Side-chain substitutions in a minibinder against N-acyl homoserine lactone hydrolase

A loop glutamate stands out at this site on bacterial N-acyl homoserine lactone hydrolase: the starting 72-residue minibinder surrounded it with aromatic, aliphatic and positively charged side chains. Every structure and outcome described here was predicted by computation, and none was measured.

Target: MSQSAVKRLYLMQVGSMPQYQIPIVCYLLQTEDGKNILIDSGLPEIIPEEASDFQNGQDVIEQLASIGLKPDDIHIVISTHYDLDHAGRHAAFTKAHYVVQRAHHAVAASNPRFAATRPQWDQPMERIRLVDGDTELLPGLELIETSGHVPGHQSVLVRLPQTGTILLPIDAVPFGEGFTRDAQDDGSPDAAAIRASTVKLLDLAEREQIGWVIFGHDEAQWAGLNKLPEYYE

Starting binder: MSLKEFYRRLTPAERKKARARLWLVLYKPKKAYRELRALARRVGMSDEEFYYHFGGVGNMGPFFVLREIFSR

Backbone model:
Amino acid sequence: MSQSAVKRLYLMQVGSMPQYQIPIVCYLLQTEDGKNILIDSGLPEIIPEEASDFQNGQDVIEQLASIGLKPDDIHIVISTHYDLDHAGRHAAFTKAHYVVQRAHHAVAASNPRFAATRPQWDQPMERIRLVDGDTELLPGLELIETSGHVPGHQSVLVRLPQTGTILLPIDAVPFGEGFTRDAQDDGSPDAAAIRASTVKLLDLAEREQIGWVIFGHDEAQWAGLNKLPEYYE
Amino acid sequence: MSLKEFYRRLTPAERKKARARLWLVLYKPKKAYRELRALARRVGMSDEEFYYHFGGVGNMGPFFVLREIFSR
Repeated sequence: MSQSAVKRLYLMQVGSMPQYQIPIVCYLLQTEDGKNILIDSGLPEIIPEEASDFQNGQDVIEQLASIGLKPDDIHIVISTHYDLDHAGRHAAFTKAHYVVQRAHHAVAASNPRFAATRPQWDQPMERIRLVDGDTELLPGLELIETSGHVPGHQSVLVRLPQTGTILLPIDAVPFGEGFTRDAQDDGSPDAAAIRASTVKLLDLAEREQIGWVIFGHDEAQWAGLNKLPEYYE
Repeated sequence: MSLKEFYRRLTPAERKKARARLWLVLYKPKKAYRELRALARRVGMSDEEFYYHFGGVGNMGPFFVLREIFSR
């Protein structure tokens, strides 16, 4: 059997950095057996003054409520990484197990970049599932280690029954213009690792004949997407 | 030049731009660093001082710089 366990994908734009036209997004998967799986959780409810260039829109909890879901209905939170705009509401999902790369969780404790979201990701260890590299979480739901943006970043691949296979690069490739084999130095301190992860995702997309890639910070793409309460199946 | 002196030499509008550029490093580092460097040069910070203060933002995030500027 190679059927996907995933039946629906909801897209949620939960905020933005409006000056640069950068949407802030997260995703909800619903499985055939009734599990709700969240991918990232957006911005903090109270945005620190130092981060006042970000703005909350309708946040993840409000959007879940609009389709009848409460925080306690979330079974799994996939954490791609612990940046402010991705891990901002993790702690609201007290019934969930959190799935994150071991390498990322390990570096987050000592890197000030992730200190602001620590109350969100520093959960009891019995509720944290550490994964090591590329991992099939469920049939049709794969975590792809794409270090570069941060150590232990992970992208997500989802197979849907009607839509087919969707790649979510997350911050490994935040904009569609970056999804190319052309040499492109974006000025990142870890440009080599970012490049290697981009090539990894390009190779995956070709090998799996992935017809669709959704770039999480690409406003032009997101303007045309079906967003919650709409879904893909 | 120190980060506190850099901050003192900025107008309020320039401080807001600098903050936004520090966050932009996480999404578009080439553009962000270019624009931050231009602002630093305008207030008299050398390129060597700039790289010393801001070169780590892509690894350590912008809170480290922002909190140092506002620290007592």

That glutamate, E50, met binder residues W23, F63, L66 and R67. Elsewhere, binder Y27 lay among hydrophobic side chains, and binder helices 3 and 4 made backbone hydrogen bonds to target loops. Each step was made on the best design so far and compared with it.

1. N59T, in binder helix 4, was a predicted gain and was carried forward. Asparagine and threonine both hydrogen bonded to target N111 through their backbone, so the contacts do not explain the improvement.

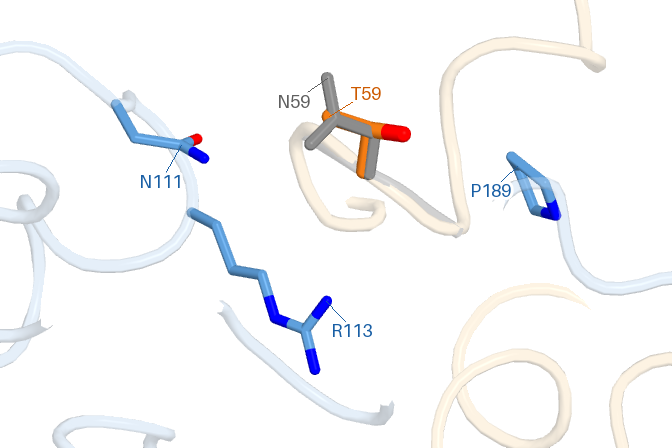
N59T near target N111, R113 and P189, with the old side chain in gray, the new one in orange and target residues in blue. Throughout, dashed lines are the polar contacts of just the one model drawn; the text follows the consensus of the predictions, so the two can differ.

2. L66R, in helix 5, was predicted to destabilize the complex severely. Leucine had rested against target E50, and with arginine the binder could not be placed reliably. A positive charge beside a glutamate looks attractive, but this position may depend more on a compact nonpolar side chain. Leucine stayed.

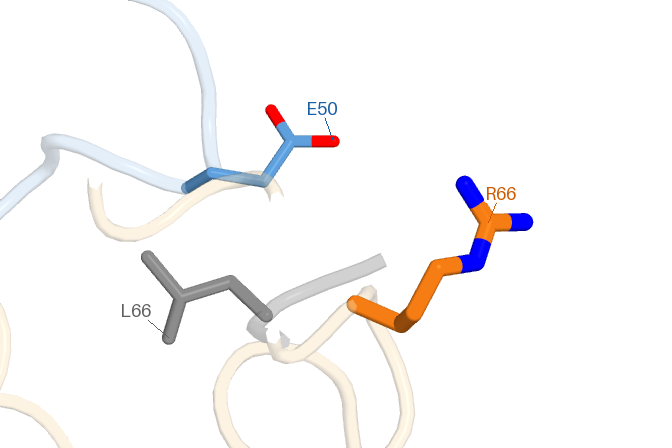
L66R beside target E50.

3. R67K, also in helix 5, scored about level with the best design so far and was not adopted. Arginine had packed against target E50 and formed a salt bridge with it, whereas lysine only grazed it. That salt bridge apparently added little, at least while a positive charge remained nearby.

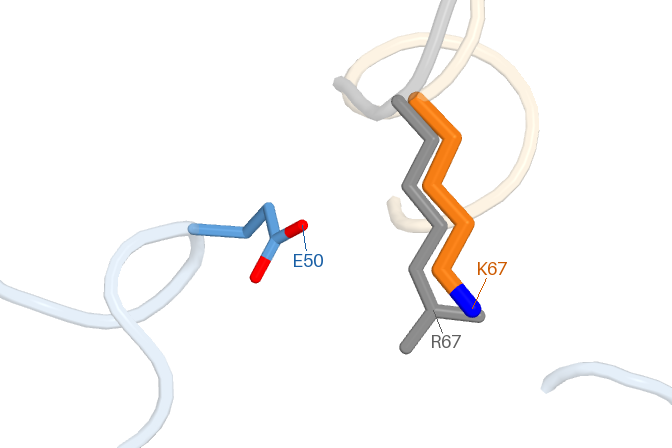
R67K with target E50.

4. K30F, in helix 3, was expected to reduce affinity sharply and was dropped. Lysine had lain against target D186, with a hydrogen bond joining their backbones. Phenylalanine lost both interactions and leaned on target D185, while binder R19 gained a hydrogen bond to target S52. The bulky ring probably disturbed the backbone pairing, and it also removed a positive charge beside an acidic loop.

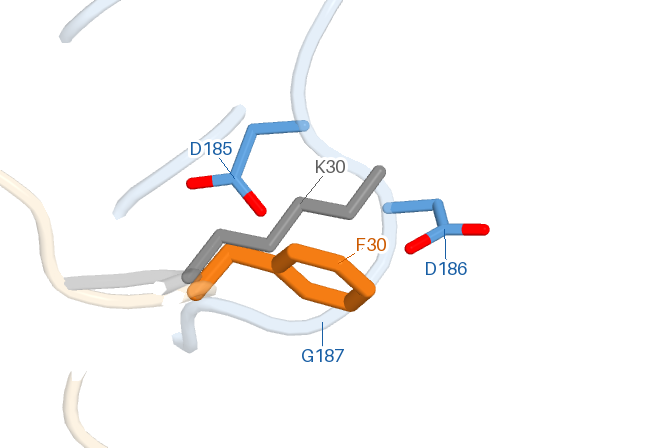
K30F next to target D185, D186 and G187.

5. Y27M, in helix 2, brought a large predicted loss. Tyrosine had packed against target I22, F54, F175 and H217 and hydrogen bonded to D85. Methionine kept much of that packing and added target M17, but gave up F54 and the hydrogen bond. The salt bridge from binder R19 to target D53 also disappeared. Hydrophobicity alone seemed insufficient in this pocket, and tyrosine was retained.

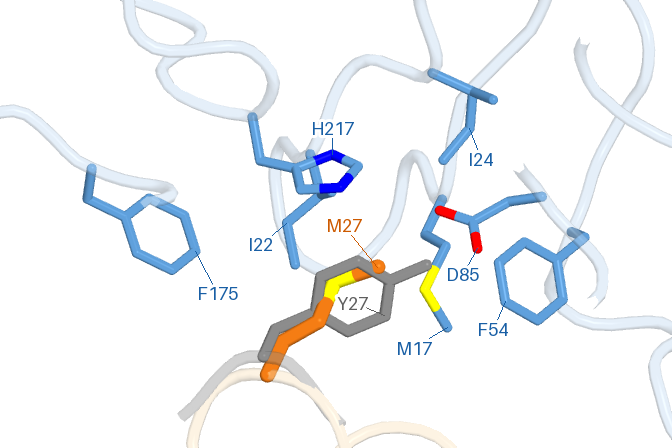
Y27M among target M17, I22, F54, D85, F175 and H217.

6. P29D, in helix 3, was predicted to weaken binding greatly and was rejected. Proline had sat against target D186 and S188, while the variant gave no dependable binding arrangement. Repulsion between the new aspartate and target D186 is a plausible cause, as is the loss of proline's rigidity at the start of the helix.

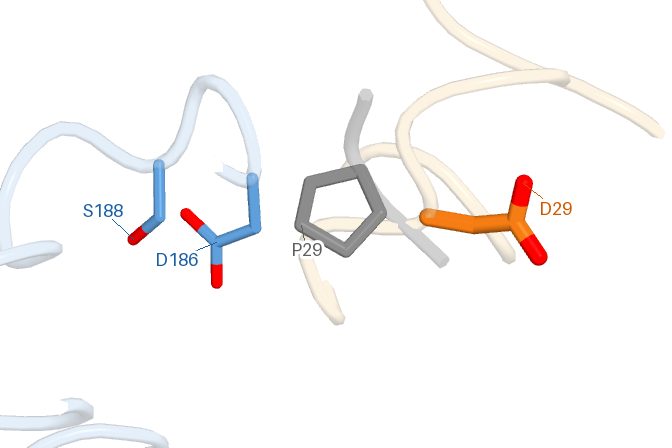
P29D overlaid on the earlier design's pose, with target D186 and S188.

7. R19Y, in helix 2, scored far below the best design so far, so arginine stayed. Its salt bridge with target D53 gave way to tyrosine packing on E50, and the binder shifted. Binder L26 now reached target D83, and binder T59 gained hydrogen bonds to target R113 and H149. Meanwhile, binder R21, W23 and P29 lost their packing on target Y20, M17 and D186, respectively. The cost may reflect this rearrangement as much as the missing charge.

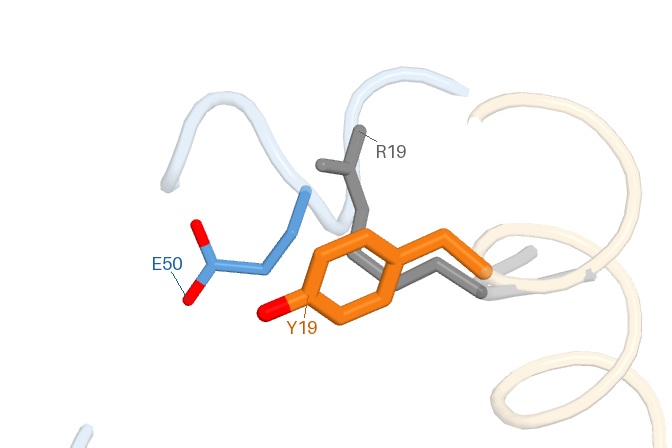
R19Y near target E50, with the old binder overlaid on the new pose.

8. T59E, in helix 4, left predicted affinity essentially unchanged, and threonine was kept. The backbone hydrogen bond to target N111 persisted, although binder R21 stopped packing against target Y20. A contact made through the main chain can accommodate quite different side chains, which may account for the tolerance.

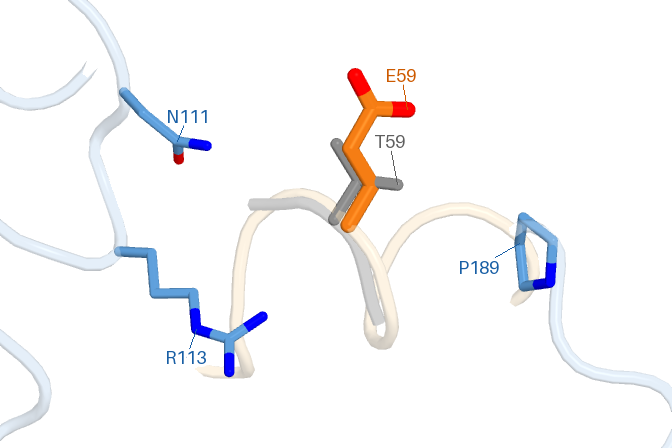
T59E with target N111, R113 and P189.

9. K30L, in helix 3, was a predicted loss and was set aside. Unlike phenylalanine, leucine preserved the packing and backbone hydrogen bond with target D186, consistent with its smaller penalty. Elsewhere, target D53 traded its salt bridge with binder R19 for a hydrogen bond to the backbone of binder A20, and binder W23 and F63 lost their packing on target M17 and P48, respectively. Both replacements at position 30 removed a positive charge, suggesting that the acidic loop favors one.

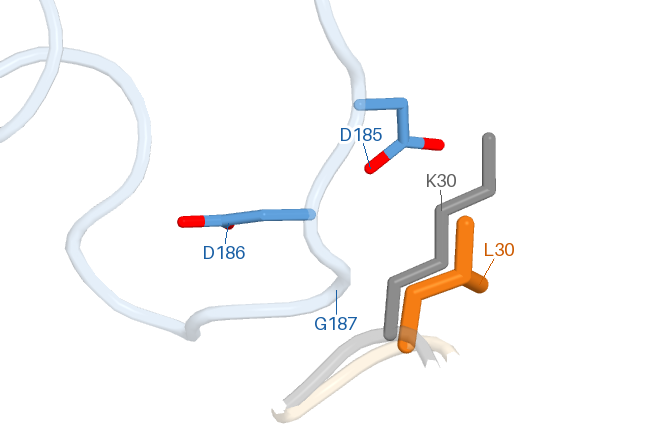
K30L alongside target D185, D186 and G187.

10. L66Y, in helix 5, was expected to reduce affinity and was not kept. Tyrosine lay against target E50 just as leucine had, so the contacts offer no clear cause. Together with the arginine result, it hints that leucine's size and shape fit better than a larger, more polar side chain.

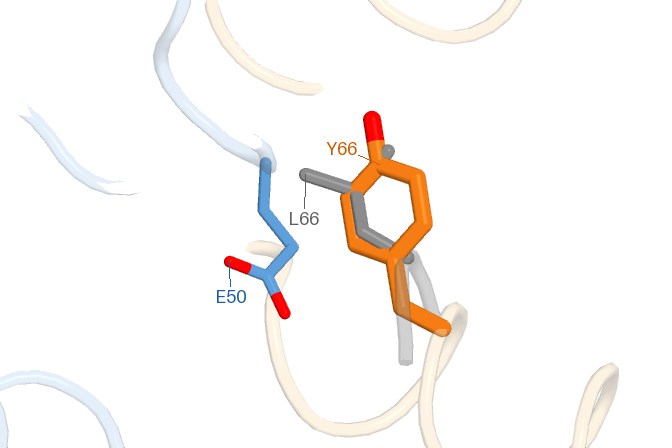
L66Y next to target E50.

11. Y27W, in helix 2, was predicted to weaken binding, and tyrosine again remained. Tryptophan kept the same packing partners, added target P174, and hydrogen bonded to D171 and H217 in place of D85. Binder F63 gained packing on target L84, while binder W23 lost its packing on target E50. Tryptophan fared better than methionine, which suggests that an aromatic ring helps, but neither reproduced tyrosine's bond to D85.

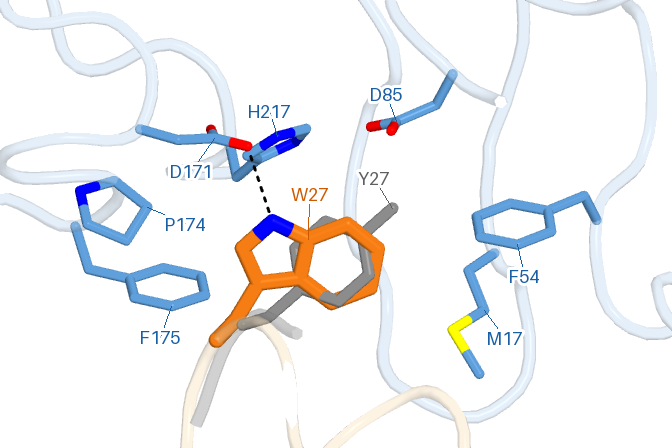
Y27W among target F54, D85, D171, P174, F175 and H217.

12. M60I, in helix 4, made no appreciable difference to predicted binding and was not taken forward. Both residues rested on target P112 and formed a backbone-to-backbone hydrogen bond with target R113. Either hydrophobic shape appeared adequate for covering the proline ring.

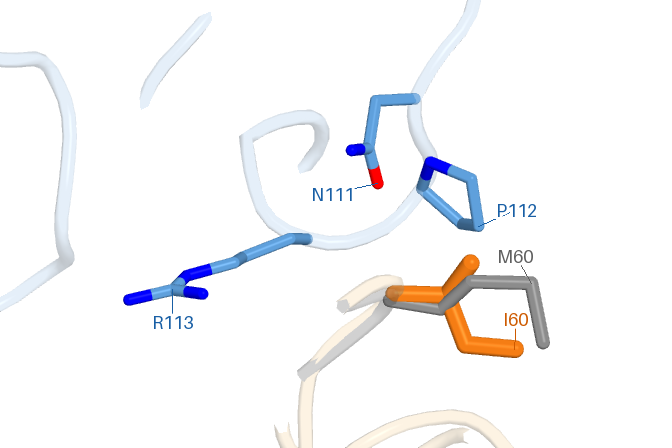
M60I near target N111, P112 and R113.

13. K16S/L24R/T59Y, spanning helices 2 and 4, scored far below the best design so far and was discarded. Previously, binder K16 had only brushed target D53, L24 had packed against target Y20, and the T59 backbone had bonded to target N111. The variant had no trustworthy placement on the target. A charge in place of leucine's nonpolar contact or a bulky ring at position 59 could have contributed, but no substitution in the set was tested alone.

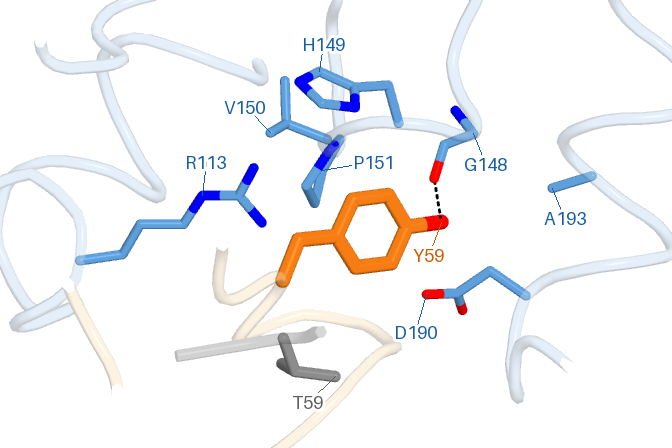
T59Y with target R113, G148, H149 and D190.

14. G58F, in helix 4, was predicted to strengthen binding and was carried forward. Glycine had offered only a backbone hydrogen bond to target R113. Phenylalanine kept it and laid its ring against target H149, S188, P189 and D190. Filling this space between loops probably outweighed the accompanying loss of packing between binder R21 and target Y20.

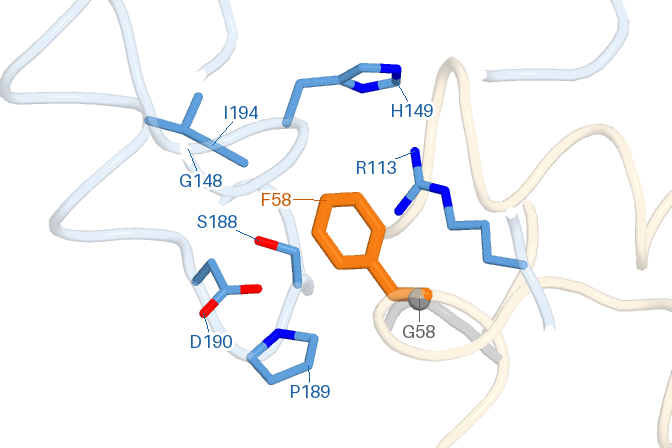
G58F among target R113, H149, S188, P189 and D190.

15. K28R/M60Y/F70L was expected to enhance affinity, and the set was kept. In the binder loop after helix 2, arginine preserved lysine's packing on target F175 and added a salt bridge with E177. In helix 4, tyrosine made the same contacts with target P112 and R113 as methionine. In helix 5, leucine settled against target E50, where phenylalanine had made no consistent contact. The salt bridge and the added packing are both plausible contributors, but the credit cannot be divided among the substitutions.

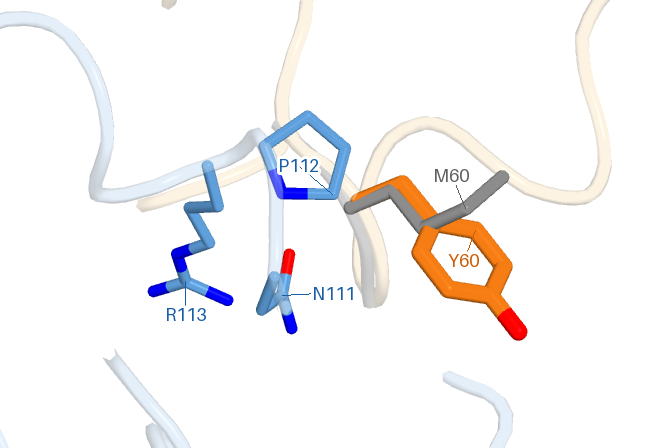
M60Y beside target N111, P112 and R113.

The best design overall carried K28R/G58F/N59T/M60Y/F70L. It scored far above the starting binder, and its interface was predicted with confidence.

Final binder: MSLKEFYRRLTPAERKKARARLWLVLYRPKKAYRELRALARRVGMSDEEFYYHFGGVFTYGPFFVLREILSR

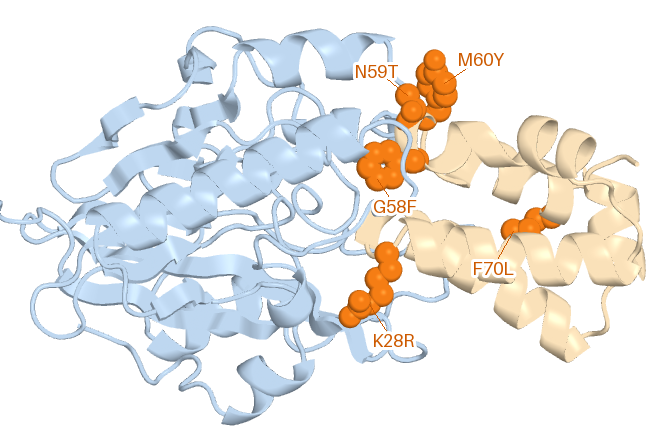
The final complex, with the target in pale blue, the binder in pale orange and side chains that differ from the start as orange spheres.

For this target, the predictions favor aromatic anchors on the binder. Tyrosine at position 27 combined hydrophobic packing with a hydrogen bond to target D85, and phenylalanine at 58 covered target H149 and the S188 to D190 stretch. Binder W23 contacted target E50, A51, F54 and L84, although it was never varied. Around target E50, the favored design had leucine at 66 and, as part of a combined change, at 70.

Near the target's other acidic residues, the predictions favor arginine at binder position 19 and proline followed by lysine at 29 and 30, with the backbone paired to target D186. Arginine at 28, facing target E177, fits that pattern but was not tested alone. There was more freedom at binder positions 59 (threonine or glutamate), 60 (methionine, isoleucine or, in combination, tyrosine) and 67 (arginine or lysine). The predictions argue against tyrosine at 19, methionine or tryptophan at 27, aspartate at 29, hydrophobic replacements at 30, and arginine or tyrosine at 66.